Redesigning a minibinder for ribosome-binding factor A

The target is ribosome-binding factor A from Flavobacteriales.

Target sequence: MDSQRQKKVSTLIKKDIGVIIDSFLRNRVFKGVLVSVTKVKTTSDLSQSKVFLSVFPSGKTTELLSFLVKNKFEIKRKFISLVRGQLRVMPEINFLIDDSLDYIEKIENVIKNGGENPIKK

Starting binder: SAAEAIKKIGRVIIYFDRENGMVIVRIEDEDGNVEDWRFPLDKDDPESKRQVREFIRAVMEAIEAQQ

A model of the two together, with the target as the first chain:
């Protein structure tokens, strides 16, 4: 079970990273694609946060992931500017693909697992 | 449905606002127009899950039709 600090970091990243990813993907590079941030897991030492993504159609996954990795520095800088003052230490952001389930099932699991965030501060 | 009103989908991102209990589907069309569709994140409400599932399915179908 994640500590309160891990949960806080993951929640902030999950909330804001989607908006930032959207800004990088806006109509210049990718068309006809659906992207979801399905979960964020932060290490216990708060040094890394894994941002899991689901992509549809699945054939665009590798290209999209490569684009995000290529722009990781800029994405992190924009995220820091949005959350400045809310985090004392900024974790390294790593993008991973969530490919374990069908896309609709992934969304349903996020909705179903809303109870995994039992504490709202 | 709202997905049927979407012209040519350029990009869709789904993210979750657990602080406010929402799933947010942000849709940008090919002309750069952006709309946010917000759905309650209530695991105990079957209608909440159904609404999100049906909307996402309609978006996926619209994307496939553009291919």
């Amino acid at each position: 079970m994640d500590s309160q600090r891990q949960k806080k970091v993951s929640t902030l990243i999950k909330k804001d990273i989607g908006v930032i990813i959207d800004s990088f993907l806006r109509n210049r590079v990718f068309k006809g694609v659906l992207v979801s941030v399905t979960k964020v897991k932060t290490t216990s030492d708060l040094s890394q946060s894994k941002v899991f993504l689901s992509v549809f159609p699945s054939g665009k996954t590798t290209e999209l992931l490569s684009f995000l990795v290529k722009n990781k520095f800029e994405i992190k800088r924009k995220f820091i500017s949005l959350v400045r003052g809310q985090l004392r230490v900024m974790p390294e952001i790593n993008f991973l693909i969530d490919d374990s389930l069908d896309y609709i099932e992934k969304i349903e699991n996020v909705i179903k697992n809303g109870g995994e965030n039992p504490i709202k501060k | 449905s709202a997905a049927e009103a979407i012209k040519k989908i350029g990009r869709v991102i789904i993210y979750f606002d657990r602080e406010n209990g929402m799933v947010i589907v942000r849709i940008e069309d090919e002309d750069g127009n952006v709309e946010d569709w917000r759905f309650p994140l209530d695991k105990d409400d079957p209608e909440s899950k159904r609404q999100v599932r049906e909307f996402i399915r309609a978006v996926m179908e619209a994307i496939e039709a553009q291919q």

All structures and outcomes here come from computer predictions, with nothing measured in a lab.

1. Q: What does R53E+V59P do in the binder's helix? A: It is predicted to weaken binding, and the variant has no reliable pose. Originally, Arg53 rests against target Ile104 and forms a salt bridge with Glu108, while Val59 touches target Leu34. Glutamate could repel Glu108 and proline tends to break helices, so either swap may be responsible.

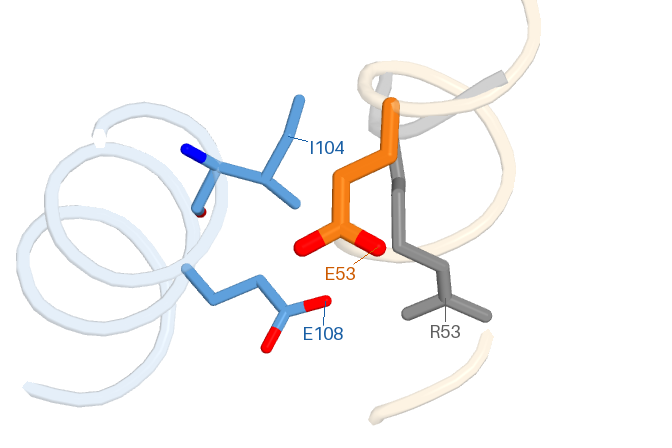
R53E overlaid on the earlier pose near target Ile104 and Glu108, with the old side chain gray, the new one orange and target residues blue. Here and below, any dashes link polar atoms that lie close in one sampled model; the discussion ignores those that don't recur across predictions.

2. Q: How does R11E+F16W+G21S, spanning the binder's two strands, fare? A: Predicted binding is reduced, with the complex left uncertain. In the incumbent, the best design so far, Arg11 lies against target Leu25 and Arg26, Phe16 meets Lys14 and Val110, and Gly21 grazes Lys120. Glutamate at 11 would sit near the target's acidic Asp22, one possible cost.

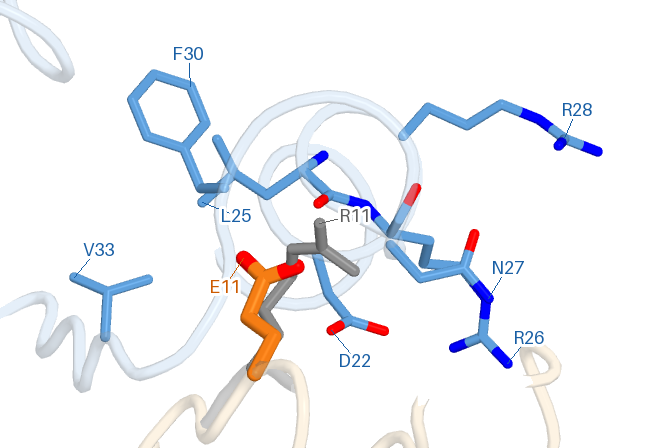
R11E overlaid on the earlier pose near target Asp22, Leu25 and Arg26.

3. Q: What about Y15R+F16Q+R18E, in the first strand and following loop? A: This variant is predicted to bind far better and becomes the incumbent. The pose shifts. Arg15 keeps tyrosine's contact with target Val19 and hydrogen-bonds to the backbone of Lys15. Gln16 gives up Val110 for a hydrogen bond to the target's Thr38 backbone. Glu18 forms a salt bridge with target Lys14, where arginine touched Asn117, and binder Asp17 now pairs with Lys15. Polar and acidic groups seem to suit this lysine-rich patch, though the swaps share the credit.

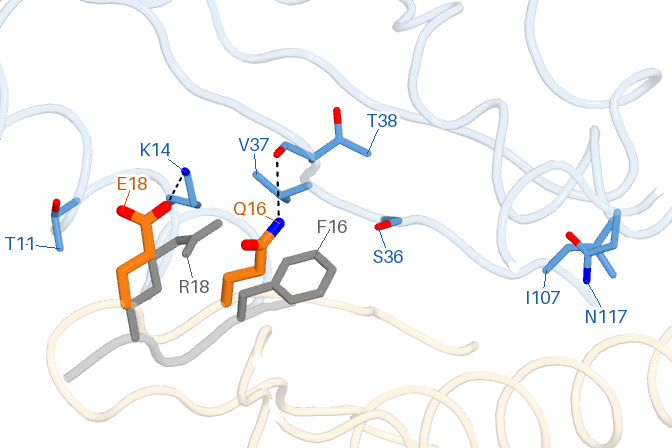
F16Q and R18E with target Lys14, Thr38 and Asn117.

4. Q: Where does R11D+Q16F+K43P lead? A: It is predicted to diminish binding sharply, leaving no dependable pose. Aspartate puts a like charge where Arg11 pairs with target Asp22, and phenylalanine lacks Gln16's polar side chain. Both are plausible costs. Loop residue Lys43 has no lasting target contact, though proline could alter the fold.

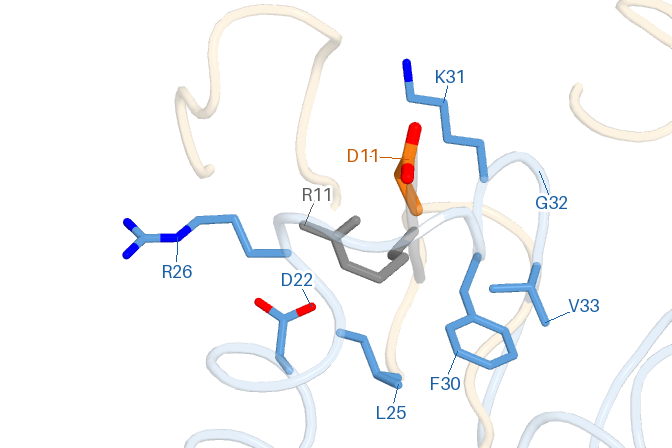
R11D overlaid on the earlier pose near target Asp22, Leu25 and Arg26.

5. Q: Does E61R, in the helix, matter? A: It is predicted to strengthen binding and is carried forward. Neither residue steadily touches the target. Elsewhere, Gln16 gains a hydrogen bond to the target's Val37 backbone, while Arg11 loses its hydrogen bond to Leu25 and Asp17 its salt bridge with Lys15. These contacts do not explain the gain.

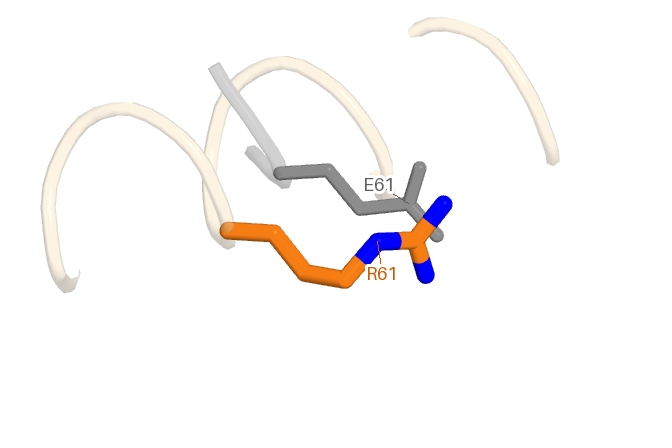
E61R, with no target residue close enough to draw.

6. Q: What happens with the loop swaps I9R+E18D? A: Predicted binding is greatly reduced, and the binder cannot be placed with confidence. Ile9 only brushes target Gly32, whereas Glu18 engages Thr11 and Lys14. Aspartate keeps the charge but may be too short, although I9R could also contribute.

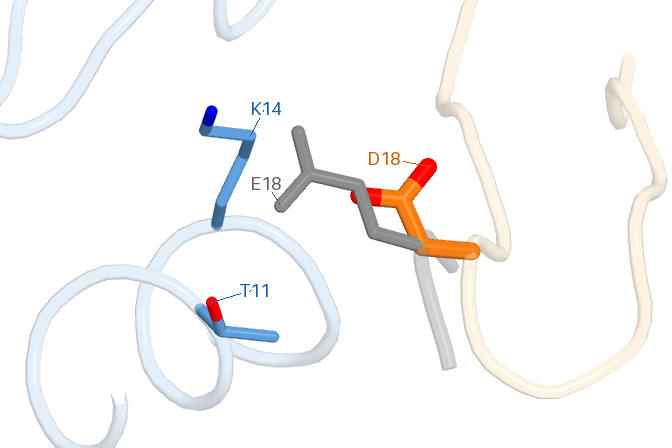
E18D overlaid on the earlier pose near target Thr11 and Lys14.

7. Q: And E19R+R26V, in a loop and the second strand? A: The pair is computed to be strongly unfavorable, and the pose shifts. Binder Arg26 has a salt bridge with target Asp22, which valine hardly reaches. Position 19 goes from grazing target Thr11 to no stable contact. The lost charge pair is a likely cost, despite new helix contacts with target Ile104 and Glu108.

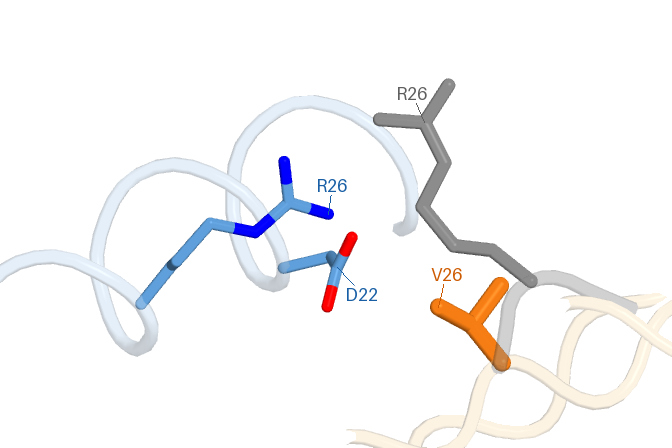
R26V with target Asp22 and Arg26.

8. Q: How does Q16F+M60L, in the first strand and helix, compare? A: It is predicted to bind worse. Leu60 keeps methionine's contact with target Phe56 and adds Tyr103 and Ile104, while Phe16 reaches Val110. However, Gln16's hydrogen bonds to the target backbone disappear, as does the one between binder Ile14 and target Val37. The added hydrophobic contact apparently cannot make up for them.

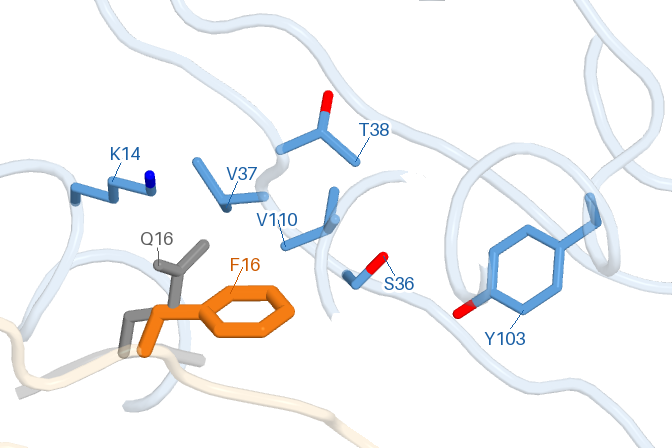
Q16F with target Lys14, Val37, Thr38 and Val110.

9. Q: What comes of E28D+R53Y, in the second strand and helix? A: Predicted binding is improved, making this the incumbent. Asp28 retains glutamate's salt bridge with target Arg26 and now touches Asp22, despite their like charges. Tyr53 meets target Tyr103, where arginine lay against Ile111, and binder Gly10 gains a backbone hydrogen bond with Val33. The aromatic pairing may help, but this variant cannot separate the swaps.

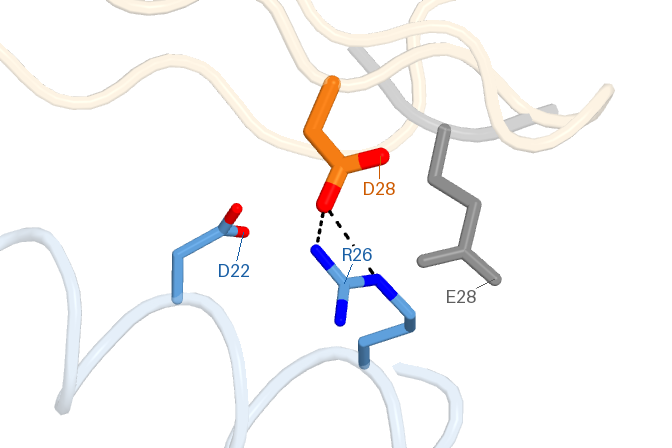
E28D with target Asp22 and Arg26.

10. Q: What does the loop swap E18I do alone? A: It is predicted to weaken binding severely, and no trustworthy pose emerges. Glu18 lies along target Lys14 and pairs with its charge. Isoleucine cannot form that salt bridge, which suggests the interaction is an important anchor.

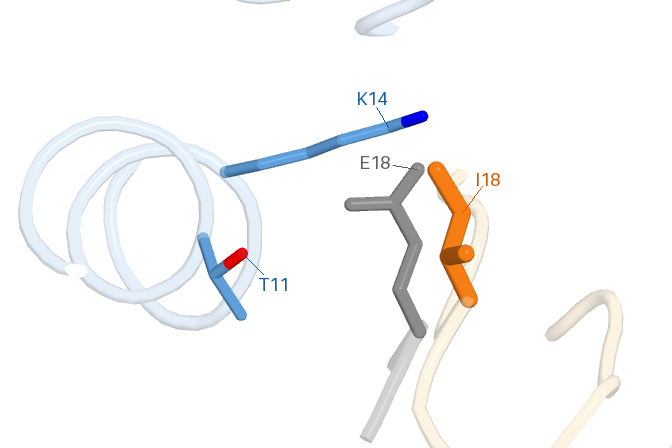
E18I with target Thr11 and Lys14.

11. Q: How does the helix respond to E54Y+M60Q? A: The variant is predicted to bind much worse, with its placement in doubt. Glu54 has no consistent target contact, but Met60 sits against target Phe56. A polar amide may suit that aromatic surface poorly, though E54Y could share the blame.

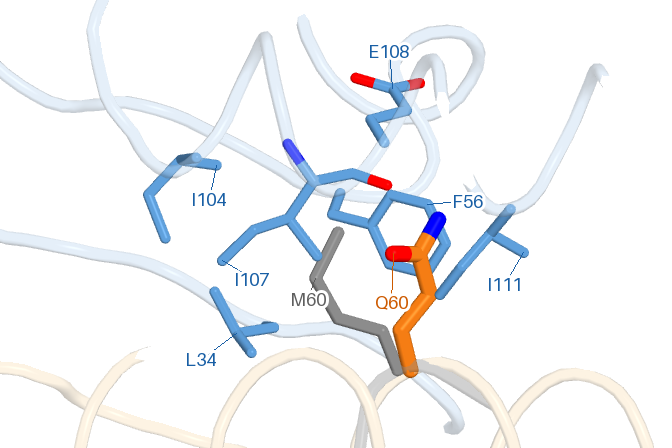
M60Q overlaid on the earlier pose near target Leu34, Phe56 and Ile104.

12. Q: What about G10W+R11K in the first strand, plus E54W in the helix? A: Predicted binding is heavily reduced, without a reliable pose. Gly10 makes backbone hydrogen bonds with target Gly32 and Val33, where tryptophan may not fit. Lysine keeps Arg11's charge but may not reproduce its links to both target Asp22 and the Phe30 backbone. Position 54's role is unclear.

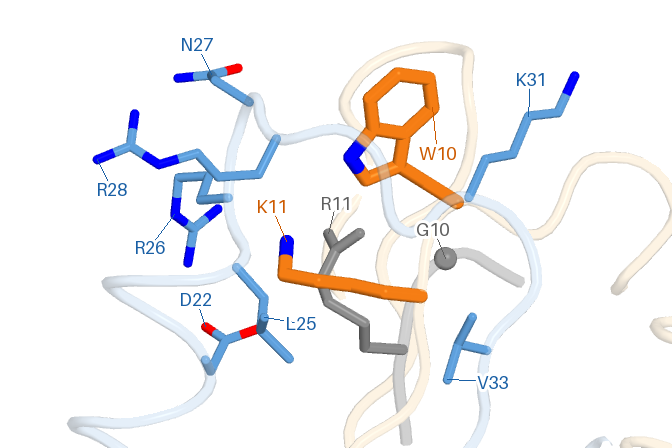
R11K and G10W with target Asp22, Leu25, Lys31 and Val33.

13. Q: What follows from R11M+E30D+I56L, across strand, loop and helix? A: The combination is predicted to diminish binding. Met11 touches target Leu25 and Val33 but loses arginine's bonds to Asp22 and Phe30. Asp30 turns a simple contact with target Lys31 into a salt bridge, and Leu56 keeps isoleucine's partners, Tyr103 and Ile107. Position 11 therefore looks the likeliest cause.

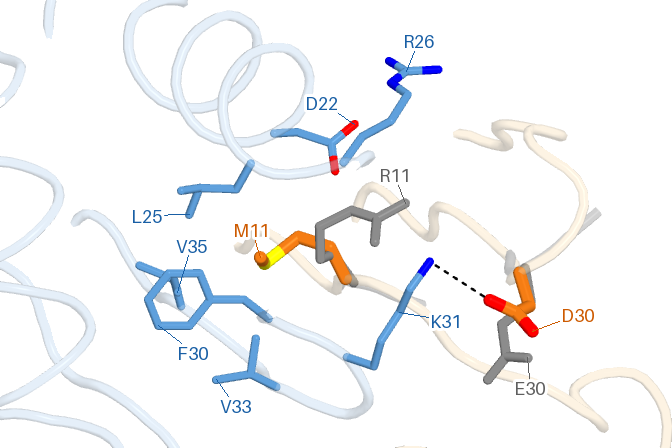
R11M and E30D with target Asp22, Leu25, Phe30 and Lys31.

14. Q: How does E18K+D28N, in a loop and the second strand, turn out? A: It is computed to be highly unfavorable, and the binder adopts a different pose. The salt bridges from Glu18 to target Lys14 and from Asp28 to target Arg26 vanish, and neither replacement holds a contact. These acids may help orient the binder.

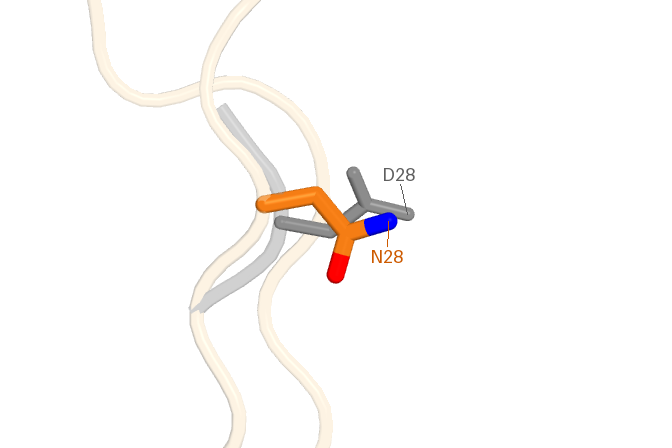
D28N with the old binder overlaid on the new pose and no target residue close enough to draw.

15. Q: Does I63L, late in the helix, make a difference? A: Predicted binding is essentially unchanged, so the incumbent stays. Leucine keeps the contacts with target Gly32, Leu34 and Phe56, but Pro57 drops away, as does binder Gly10's hydrogen bond to Val33. This hydrophobic site seems to accept either shape.

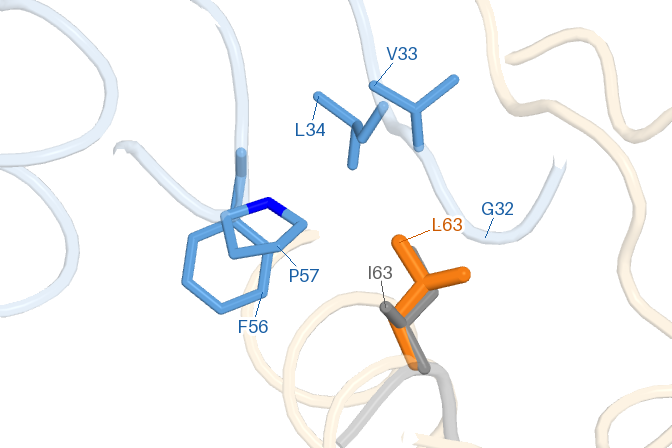
I63L with target Gly32, Leu34, Phe56 and Pro57.

16. Q: What does E18F in the loop do alongside R57I+E64K in the helix? A: Together they are predicted to weaken binding greatly. Position 57 moves from target Ile111 to Ile104 and Glu108, and Lys64 keeps Phe56 while adding a salt bridge with Glu105. But Phe18 merely grazes target Thr11, losing the Lys14 bridge, and binder Arg15 and Gln16 lose polar contacts too. Disruption around position 18 probably dominates.

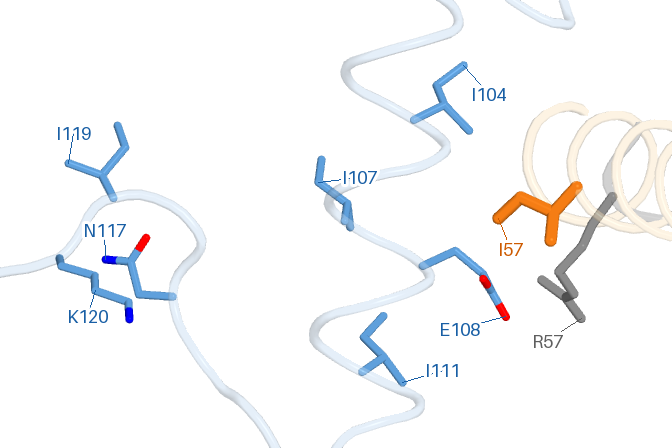
R57I with target Ile104, Glu108 and Ile111.

17. Q: And R15V+Q66N, in the first strand and the helix's end? A: This variant is predicted to bind far worse. Arg15 pairs with target Asp16, hydrogen-bonds to the Lys15 backbone and touches Val19, whereas valine meets only Val37. Binder Gln16 also loses its bond to Lys15. Asn66 gives up just a faint contact with target Gly32, so R15V is the stronger suspect.

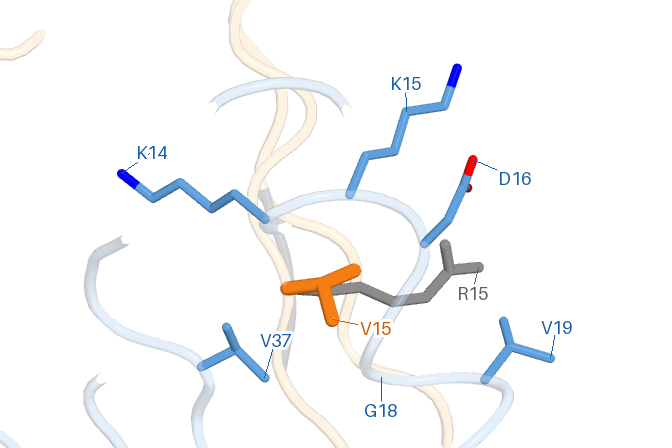
R15V with target Lys15, Asp16, Val19 and Val37.

18. Q: What happens when Y53R restores the helix's original residue? A: Predicted binding is reduced. Tyr53 rests against target Tyr103, while arginine only skims Glu108 and Ile111. Binder Asp28 also loses contact with Asp22. This lone swap shows that the predictions prefer tyrosine here, plausibly for its aromatic contact.

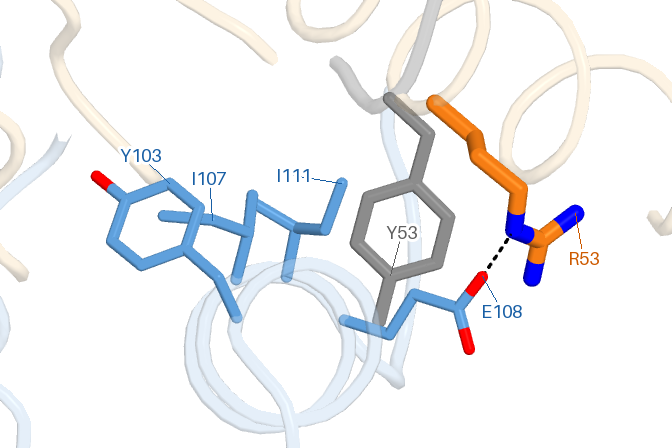
Y53R with target Tyr103, Glu108 and Ile111.

19. Q: How does V12I+D28N+R57Y, across both strands and the helix, fare? A: It is predicted to diminish binding steeply, and the pose is uncertain. Val12 bonds through its backbone to target Val33 and Val35 and touches Leu34, while Arg57 meets Ile111. Asparagine again removes the charge that pairs with target Arg26, a plausible cost, though the bulkier residues may also interfere.

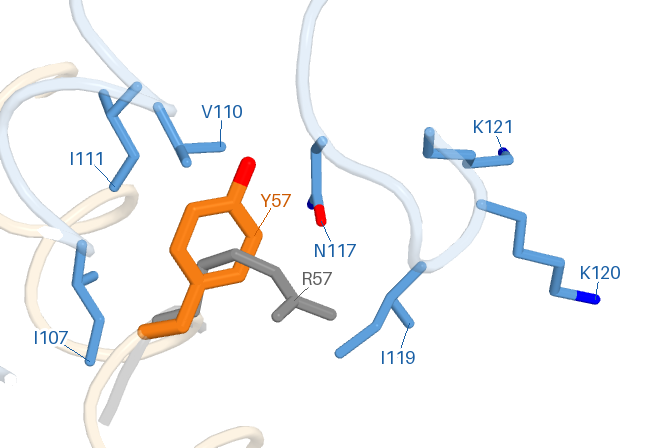
R57Y overlaid on the earlier pose near target Ile107, Val110 and Ile111.

The best design is variant 9, carrying Y15R+F16Q+R18E+E28D+R53Y+E61R. It is predicted to bind far better than the start, with a confidently modelled interface.

Final binder: SAAEAIKKIGRVIIRQDEENGMVIVRIDDEDGNVEDWRFPLDKDDPESKRQVYEFIRAVMRAIEAQQ

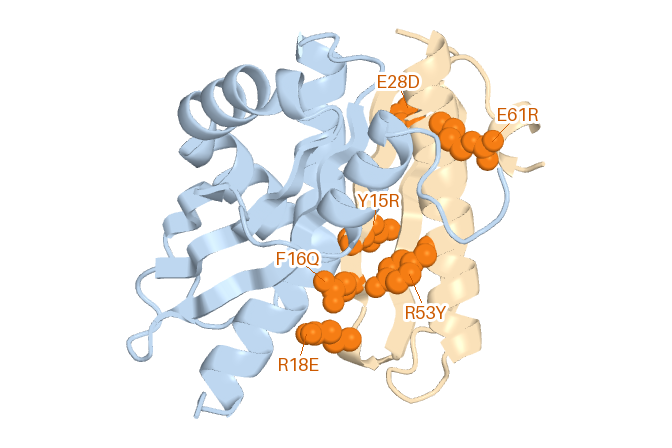
The final complex, with the target pale blue, the binder pale orange and side chains that differ from the start as orange spheres.

What does this target want? The predictions favor a binder strand that pairs with the target's backbone from Gly32 to Val37, using Gly10, Val12 and Ile14, with Ile13 against the neighboring target helix. Around it they favor matched charges: Arg11 and binder Arg26 for target Asp22, Arg15 for target Asp16, Glu18 for target Lys14, and Asp28 for target Arg26. Glutamine at 16 supplies hydrogen bonds to the target backbone.

On the binder's helix, they favor hydrophobic side chains: Tyr53 against target Tyr103, Ile56 against Tyr103 and Ile107, Met60 against Phe56, and isoleucine or leucine at 63 against Leu34 and Phe56. Arg61 is also preferred, for no evident reason.

The predictions argue against trading those polar anchors for hydrophobic residues, most clearly at Glu18. Evidence from combined swaps also cautions against removing or reversing their charges, adding bulk at Gly10, making position 60 polar or putting proline in the helix.